# Designing a minibinder for an Immunity protein 63 domain

The target is an Immunity protein 63 domain-containing protein from Acidobacteriota.

Target sequence: MTKELKILQAEYNELCQRVRPYDGQYTILTEREDVGVAHVEFTGGEYHYIVTERGLDLERRSTADRCEILYWMIYSLTFWMGVEFEFKNRIEGPDSRRMIFAHWLEQMKKADQAMADRLEIDIAEILAKNPFIDQDSSG

Starting binder: MSEIVERARRLLRNFPAPLQFKLLRALEPLAPELIEEMEDEEEKEYIKEQFDEMSDELFEKMKRQ

Predicted structure:
């Protein structure tokens, strides 16, 4: 693993420990696994955030800025946490995304307030295209 | 009844395509945990098959874009 990827991993671990502390270390994937999970490469002076499945690039983003790729990584982790939380604590009636987005932001705030401010904007953009739809509670 | 599958499919439809993939990756490890206590092995297999089908459907959708 390159020096740049080791630094990224250490910074990623620091942010993850703020969100969900544990005695081990959070690591990053640096090799393609082709099962819909992200891995990171450092080439050409840039970090590459790559999601592959069955030989297809589902997502590919590049940046020279570690803060940017850290946002992409923490964004994904905290999103997963929001989904997990809603799935285990479901409340009938409200759009389930209400709980997902609330928990997602809450976890991101633990990592970094500036990242959370950015996430708030990204969530607003999601809602602009897909507004909340609440179900009848009688159902 | 496959409430788990219905909830997952409803969530997928309510997210934009780029997040649908991340959503499905979040749900896949949760499904085994939730169905482990179920007694009906056929329903367990149906749920697993439905998650595989959701993944295939989304993958084919992403290929066309």
């Amino acid at each position: 693993m390159t020096k740049e990827l080791k630094i990224l991993q250490a910074e990623y671990n620091e942010l993850c420990q703020r969100v969900r502390p544990y005695d081990g270390q959070y690591t990053i994937l640096t090799e393609r696994e082709d099962v819909g999970v992200a891995h990171v490469e450092f080439t050409g002076g840039e970090y590459h955030y790559i999601v592959t499945e069955r030989g297809l690039d589902l997502e590919r983003r590049s940046t020279a800025d570690r803060c940017e790729i850290l946002y992409w990584m923490i964004y994904s982790l905290t999103f997963w946490m929001g989904v997990e939380f809603e799935f285990k604590n479901r409340i009938e009636g409200p759009d389930s995304r209400r709980m997902i987005f609330a928990h997602w932001l809450e976890q991101m705030k633990k990592a970094d307030q500036a990242m959370a401010d950015r996430l708030e904007i990204d969530i607003a953009e999601i809602l602009a295209k897909n507004p909340f739809i609440d179900q009848d509670s009688s159902g | 009844m496959s409430e788990i599958v219905e909830r997952a499919r409803r969530l997928l439809r309510n997210f934009p395509a780029p997040l649908q993939f991340k959503l499905l990756r979040a749900l896949e490890p949760l499904a085994p945990e939730l169905i482990e206590e179920m007694e009906d092995e056929e329903e367990k297999e149906y749920i697993k098959e439905q998650f595989d089908e959701m993944s295939d459907e989304l993958f084919e959708k992403m290929k066309r874009q």

All structures and effects here come from computer prediction, with nothing measured in a lab.

## The face around target W80 and I100

What does A26L/F59G do to the starting binder, our first parent? Binder A26, in helix 2, lies against target W80 and V83. Binder F59, in helix 3, covers target E53, R54 and L56.

Prediction: Binding is greatly reduced, and the mutant has no reliable placement. Leucine may fit poorly where alanine sat, while glycine removes a ring and can loosen a helix.

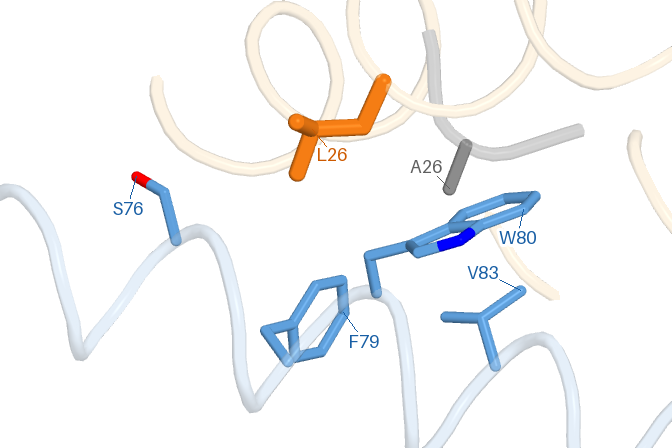
A26L near target S76, F79, W80 and V83, with the old side chain gray, the new one orange and target residues blue. Throughout, dashed lines are the polar contacts of just the one model drawn; the text goes by what most predictions agree on, which may be fewer bonds.

How does E3M/L11K/N14D fare? In binder helix 1, E3 grazes target R90, L11 touches target I100, and N14 rests on target R97, hydrogen-bonding to it through the backbone.

Prediction: The calculation strongly disfavors it and finds no convincing complex. Putting a charge against nonpolar I100 is a plausible cause, though the substitutions are not tested separately.

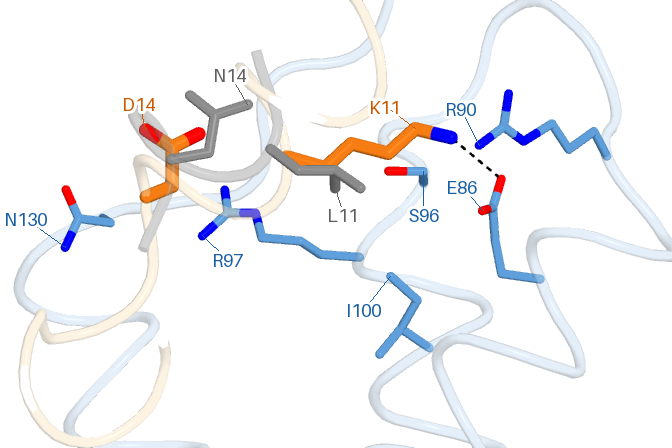
L11K and N14D with target E86, R90, S96, R97, I100 and N130.

What about L19I/S55D? Binder L19, in helix 2, meets target Y75 and I126, while binder S55 hydrogen-bonds to target R54.

Prediction: This mutant comes out behind. I19 trades target Y75 for F79, and binder P16 loses target I126. D55 forms a salt bridge with target R54 but also sits near target E53, so repulsion may offset the gain.

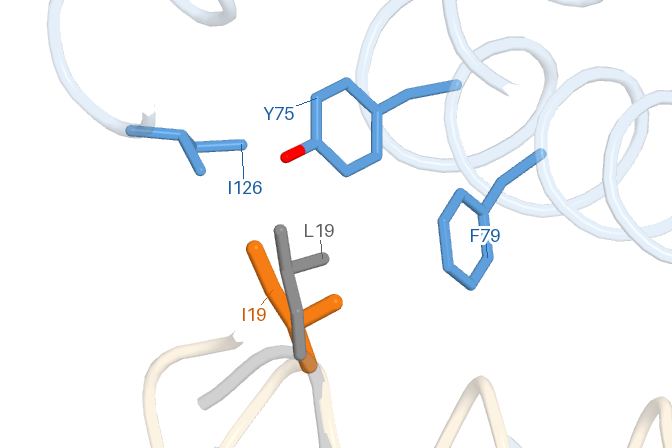
L19I beside target Y75, F79 and I126.

What follows from F15H/M62Q? Binder F15, in the loop after helix 1, nestles among target F79, R97, I100 and F101. Binder M62, in helix 3, touches target L58.

Prediction: The pair is very harmful, leaving the binder's position uncertain. Histidine is smaller and more polar than phenylalanine, so it probably suits this largely hydrophobic pocket less well.

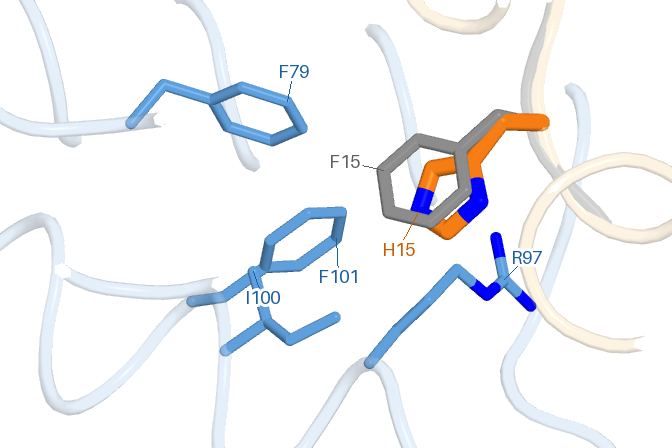
F15H among target F79, R97, I100 and F101.

## Helices 2 and 3 and the target's strands

What is the effect of A26E/D56Q/K63G? Binder A26 faces target W80 and V83, binder D56 pairs with target R54, and binder K63 leans on target L56.

Prediction: Binding is sharply reduced, with no dependable docking. The mutant puts an acid against a nonpolar surface, removes a salt bridge and deletes a side chain, and any of these could contribute.

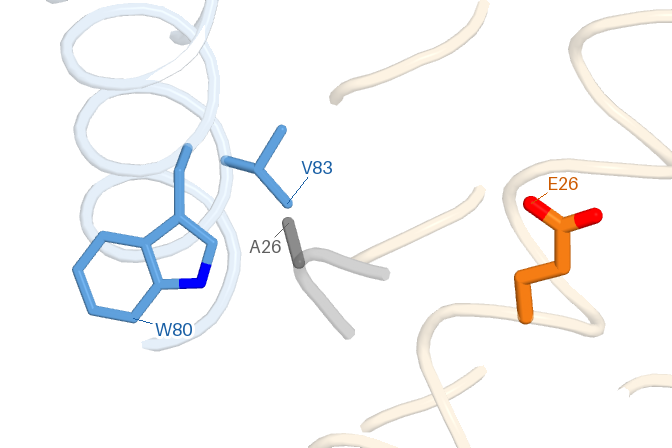
A26E laid onto the parent's pose, by target W80 and V83.

Where does L30Y/S55N/F59R land? Binder L30, in helix 2, touches target E84. Binder S55 bonds to target R54, and binder F59 spans target E53, R54 and L56.

Prediction: It falls far behind, and no trustworthy arrangement emerges. Tyrosine may be too bulky at 30, and arginine at 59 could repel target R54. Both mutants lacking F59 fare badly, although neither isolates its role.

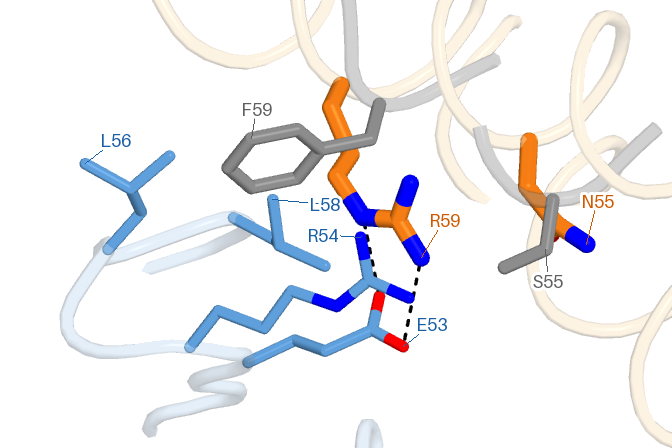
F59R and S55N with target E53, R54, L56 and L58.

## The rims near target D95 and E84

How does N14W/F21V/R25V compare? Binder N14 sits on target R97. In binder helix 2, F21 touches target G36, V51 and L58, while R25 contacts target G36, bonds to the V35 backbone and forms a salt bridge with E53.

Prediction: Binding is essentially unchanged, and the parent stays. W14 keeps the backbone bond and spreads onto target D95 and I133. V21 retains only target L58, and V25 exchanges polar bonds for packing on target G36 and V37. Gains and losses may cancel.

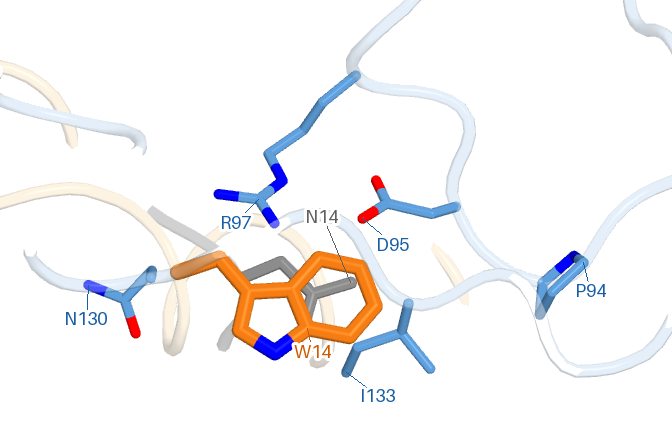
N14W near target P94, D95, R97, N130 and I133.

What happens with N14E/A26F/M62E? The parent's N14 meets target R97, its A26 meets target W80 and V83, and its M62 meets target L58.

Prediction: The mutant is disfavored. E14 gains a salt bridge to target R97 but approaches the like charge of D95. F26 and E62 keep their neighbors, so a larger residue can fit at 26. Binder K22 loses its bond to target S76, and binder E33 its bridge to target K88, perhaps because the ring shifts helix 2.

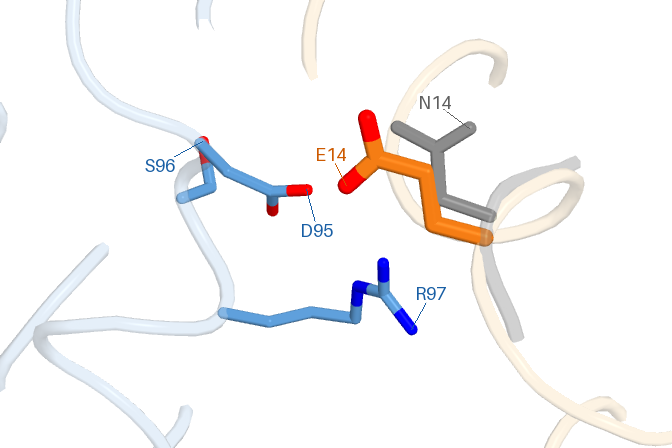
N14E beside target D95, S96 and R97.

What does L30V/K48R bring? Binder L30 rests on target E84, while binder K48, in helix 3, has no consistent target partner.

Prediction: Binding is improved, and this mutant becomes the parent. V30 touches target F87 and K88 as well as E84, suggesting that the shorter side chain seats more snugly. R48 makes no lasting contact, though an indirect contribution remains possible.

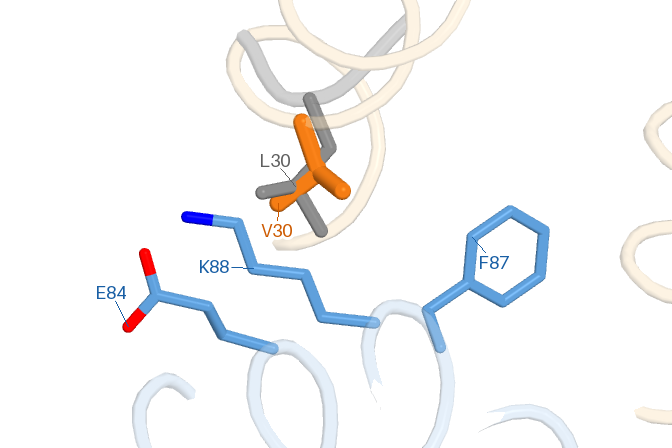
L30V with target E84, F87 and K88.

## The binder's loop and flanking helices

What comes of A8L/F15Y? Binder A8, in helix 1, only brushes target F87. Binder F15 occupies the pocket of target F79, R97, I100 and F101.

Prediction: The calculation heavily disfavors the pair and cannot place the binder with confidence. Tyrosine's hydroxyl may be costly to bury. Together with the histidine mutant, this suggests a need for a nonpolar ring, although L8 could share the blame.

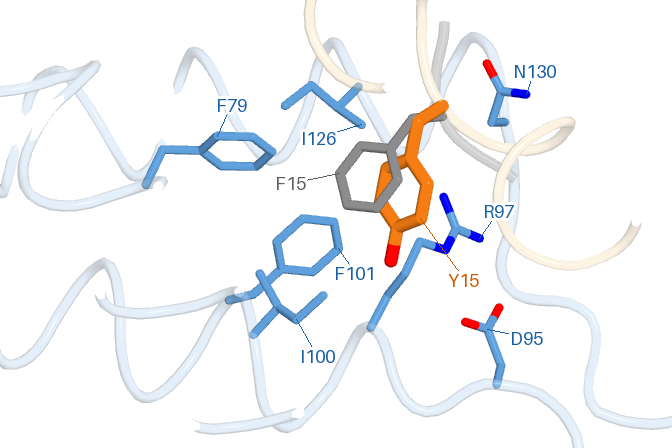
F15Y laid onto the parent's pose, amid target F79, D95, R97, I100, F101, I126 and N130.

How does A8E/E33Q/L34M turn out? Binder A8 skims target F87, and binder L34 lies against it. Binder E33 pairs with target K88 but is close to the like-charged E84.

Prediction: The set is harmless but offers no clear gain, so it is not kept. E8 forms a salt bridge with target R90, Q33 gives up both attraction and repulsion, and M34 still covers target F87. Binder R7 stops packing on F87 and bonds to target I91, P94 and S96. These trades seem to balance.

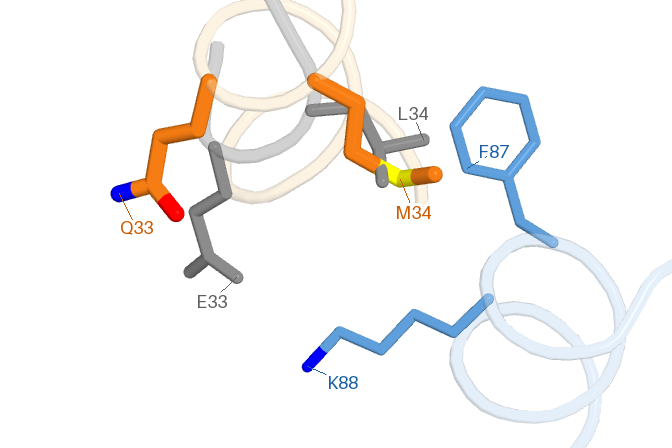
L34M and E33Q beside target F87 and K88.

What is the result of K22I/L27N/K63R? Binder K22 forms a salt bridge with target E59, hydrogen-bonds to S76 and lies along F79. Binder L27 covers target V83 and F87, and binder K63 touches target L56.

Prediction: Binding is severely reduced, with no credible pose. Isoleucine cannot make lysine's polar bonds, and asparagine suits a greasy patch poorly. Both are likelier causes than the conservative K63R.

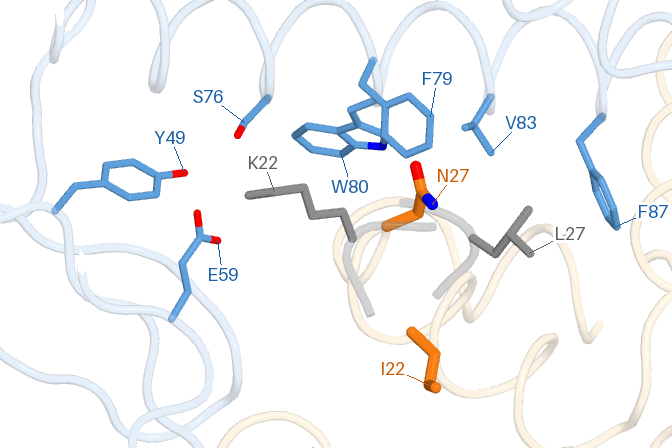
K22I and L27N laid onto the parent's pose, with target Y49, E59, S76, F79, W80, V83 and F87.

What does R10F/F21K do? Binder R10, in helix 1, hardly reaches target P94, and binder F21 lies on target L58.

Prediction: This mutant trails the parent by a wide margin. F10 settles on target D95, K21 bonds to the backbone of target L58, and binder V30 loses target K88. Since the valine mutant holds its own, position 21 may need nonpolar packing more than a ring. The contacts do not fully explain so large a drop.

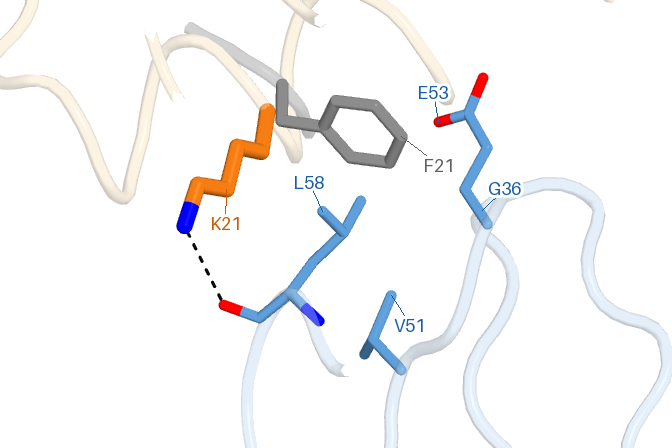
F21K near target G36, V51, E53 and L58.

## Helix 1 and target residues 86 to 100

How does R7H/M62K perform? Binder R7, in helix 1, rests on target F87 and bonds to its backbone, but sits near the positive R90. Binder M62 touches target L58.

Prediction: The pair is helpful and is carried into the parent. H7 hydrogen-bonds to target E86 and fits against E86, F87 and R90, probably easing repulsion because histidine is mostly uncharged. K62 only skims target L56, D57 and L58, while binder F59 gains L58. Either substitution could contribute.

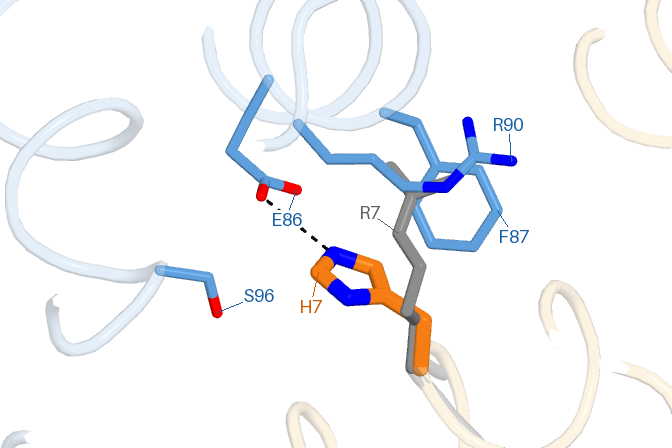
R7H with target E86, F87, R90 and S96.

What about L11Q/P16M/L34Y? In this parent, L11 sits among target F87, S96 and I100, the loop's P16 touches target I126, and L34 meets target F87.

Prediction: The combination is strongly disfavored, and the docking becomes unreliable. Glutamine, like lysine earlier, puts a polar group into the mostly nonpolar site at 11. Losing proline's rigidity or crowding target F87 with tyrosine may also matter.

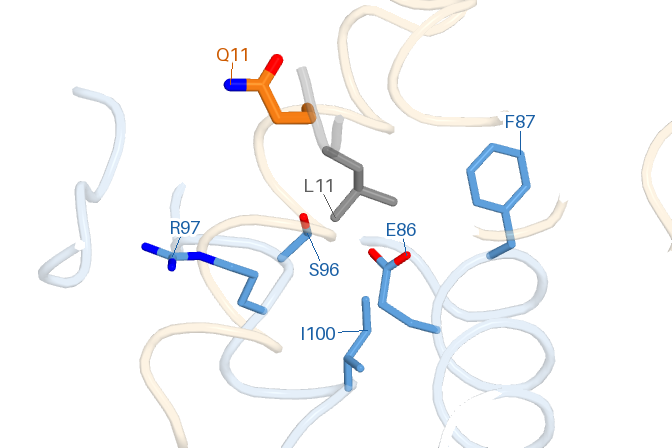
L11Q laid onto the parent's pose, near target E86, F87, S96, R97 and I100.

What happens with N14K/L19M/A31V? Binder N14 contacts target R97, and binder L19 touches target Y75, F79 and I126. Binder A31, in helix 2, has no regular target contact.

Prediction: The mutant comes out ahead and becomes the parent. K14 keeps the backbone bond to target R97 and adds a salt bridge to D95, the residue that may have repelled acids here. Flexible M19 leaves target Y75 and reaches W104, while V31 stays clear of the target. Some packing on target F79 and F87 is lost elsewhere, and no single substitution can be credited.

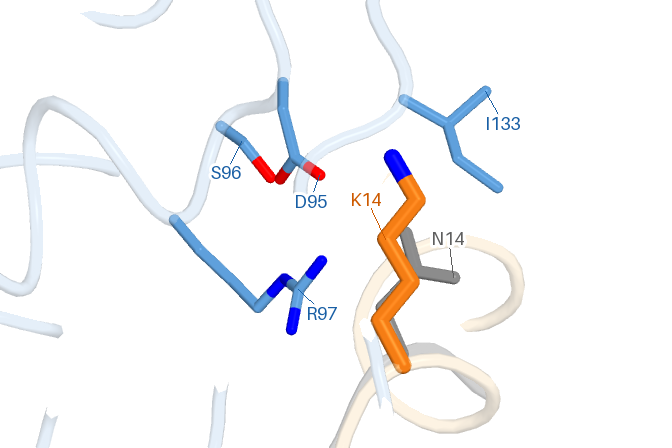
N14K beside target D95, S96, R97 and I133.

## What the target wants

The best design carries R7H/N14K/L19M/L30V/A31V/K48R/M62K. Its predicted binding is much improved over the start, and its modelled interface is confident.

Final binder: MSEIVEHARRLLRKFPAPMQFKLLRALEPVVPELIEEMEDEEEKEYIREQFDEMSDELFEKKKRQ

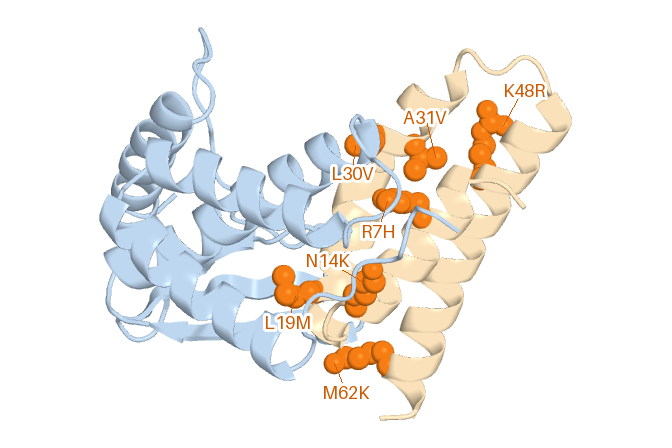
The final complex, with the target pale blue, the binder pale orange and side chains that differ from the start as orange spheres.

Because every mutant combines substitutions, the lessons for each position are inferences. The predictions favor a nonpolar center: binder L11 on target F87 and I100, F15 against target F79, R97 and F101, and M19 reaching target W104. They also favor small residues at binder 26 and 30, L27 on target V83 and F87, a nonpolar residue at 21, and F59 over target L56 and L58.

Around that center, the favored designs match the target's polar groups: binder H7 with target E86, K14 with target D95, K22 with target E59 and S76, and D56 with target R54. The salt bridges from binder R25 and E33 appear replaceable when other contacts compensate.

The calculations argue against polar side chains at binder 11, 15, 21 and 27, acids at 14, tyrosine at 30 or 34, and replacing A26, K22 or F59.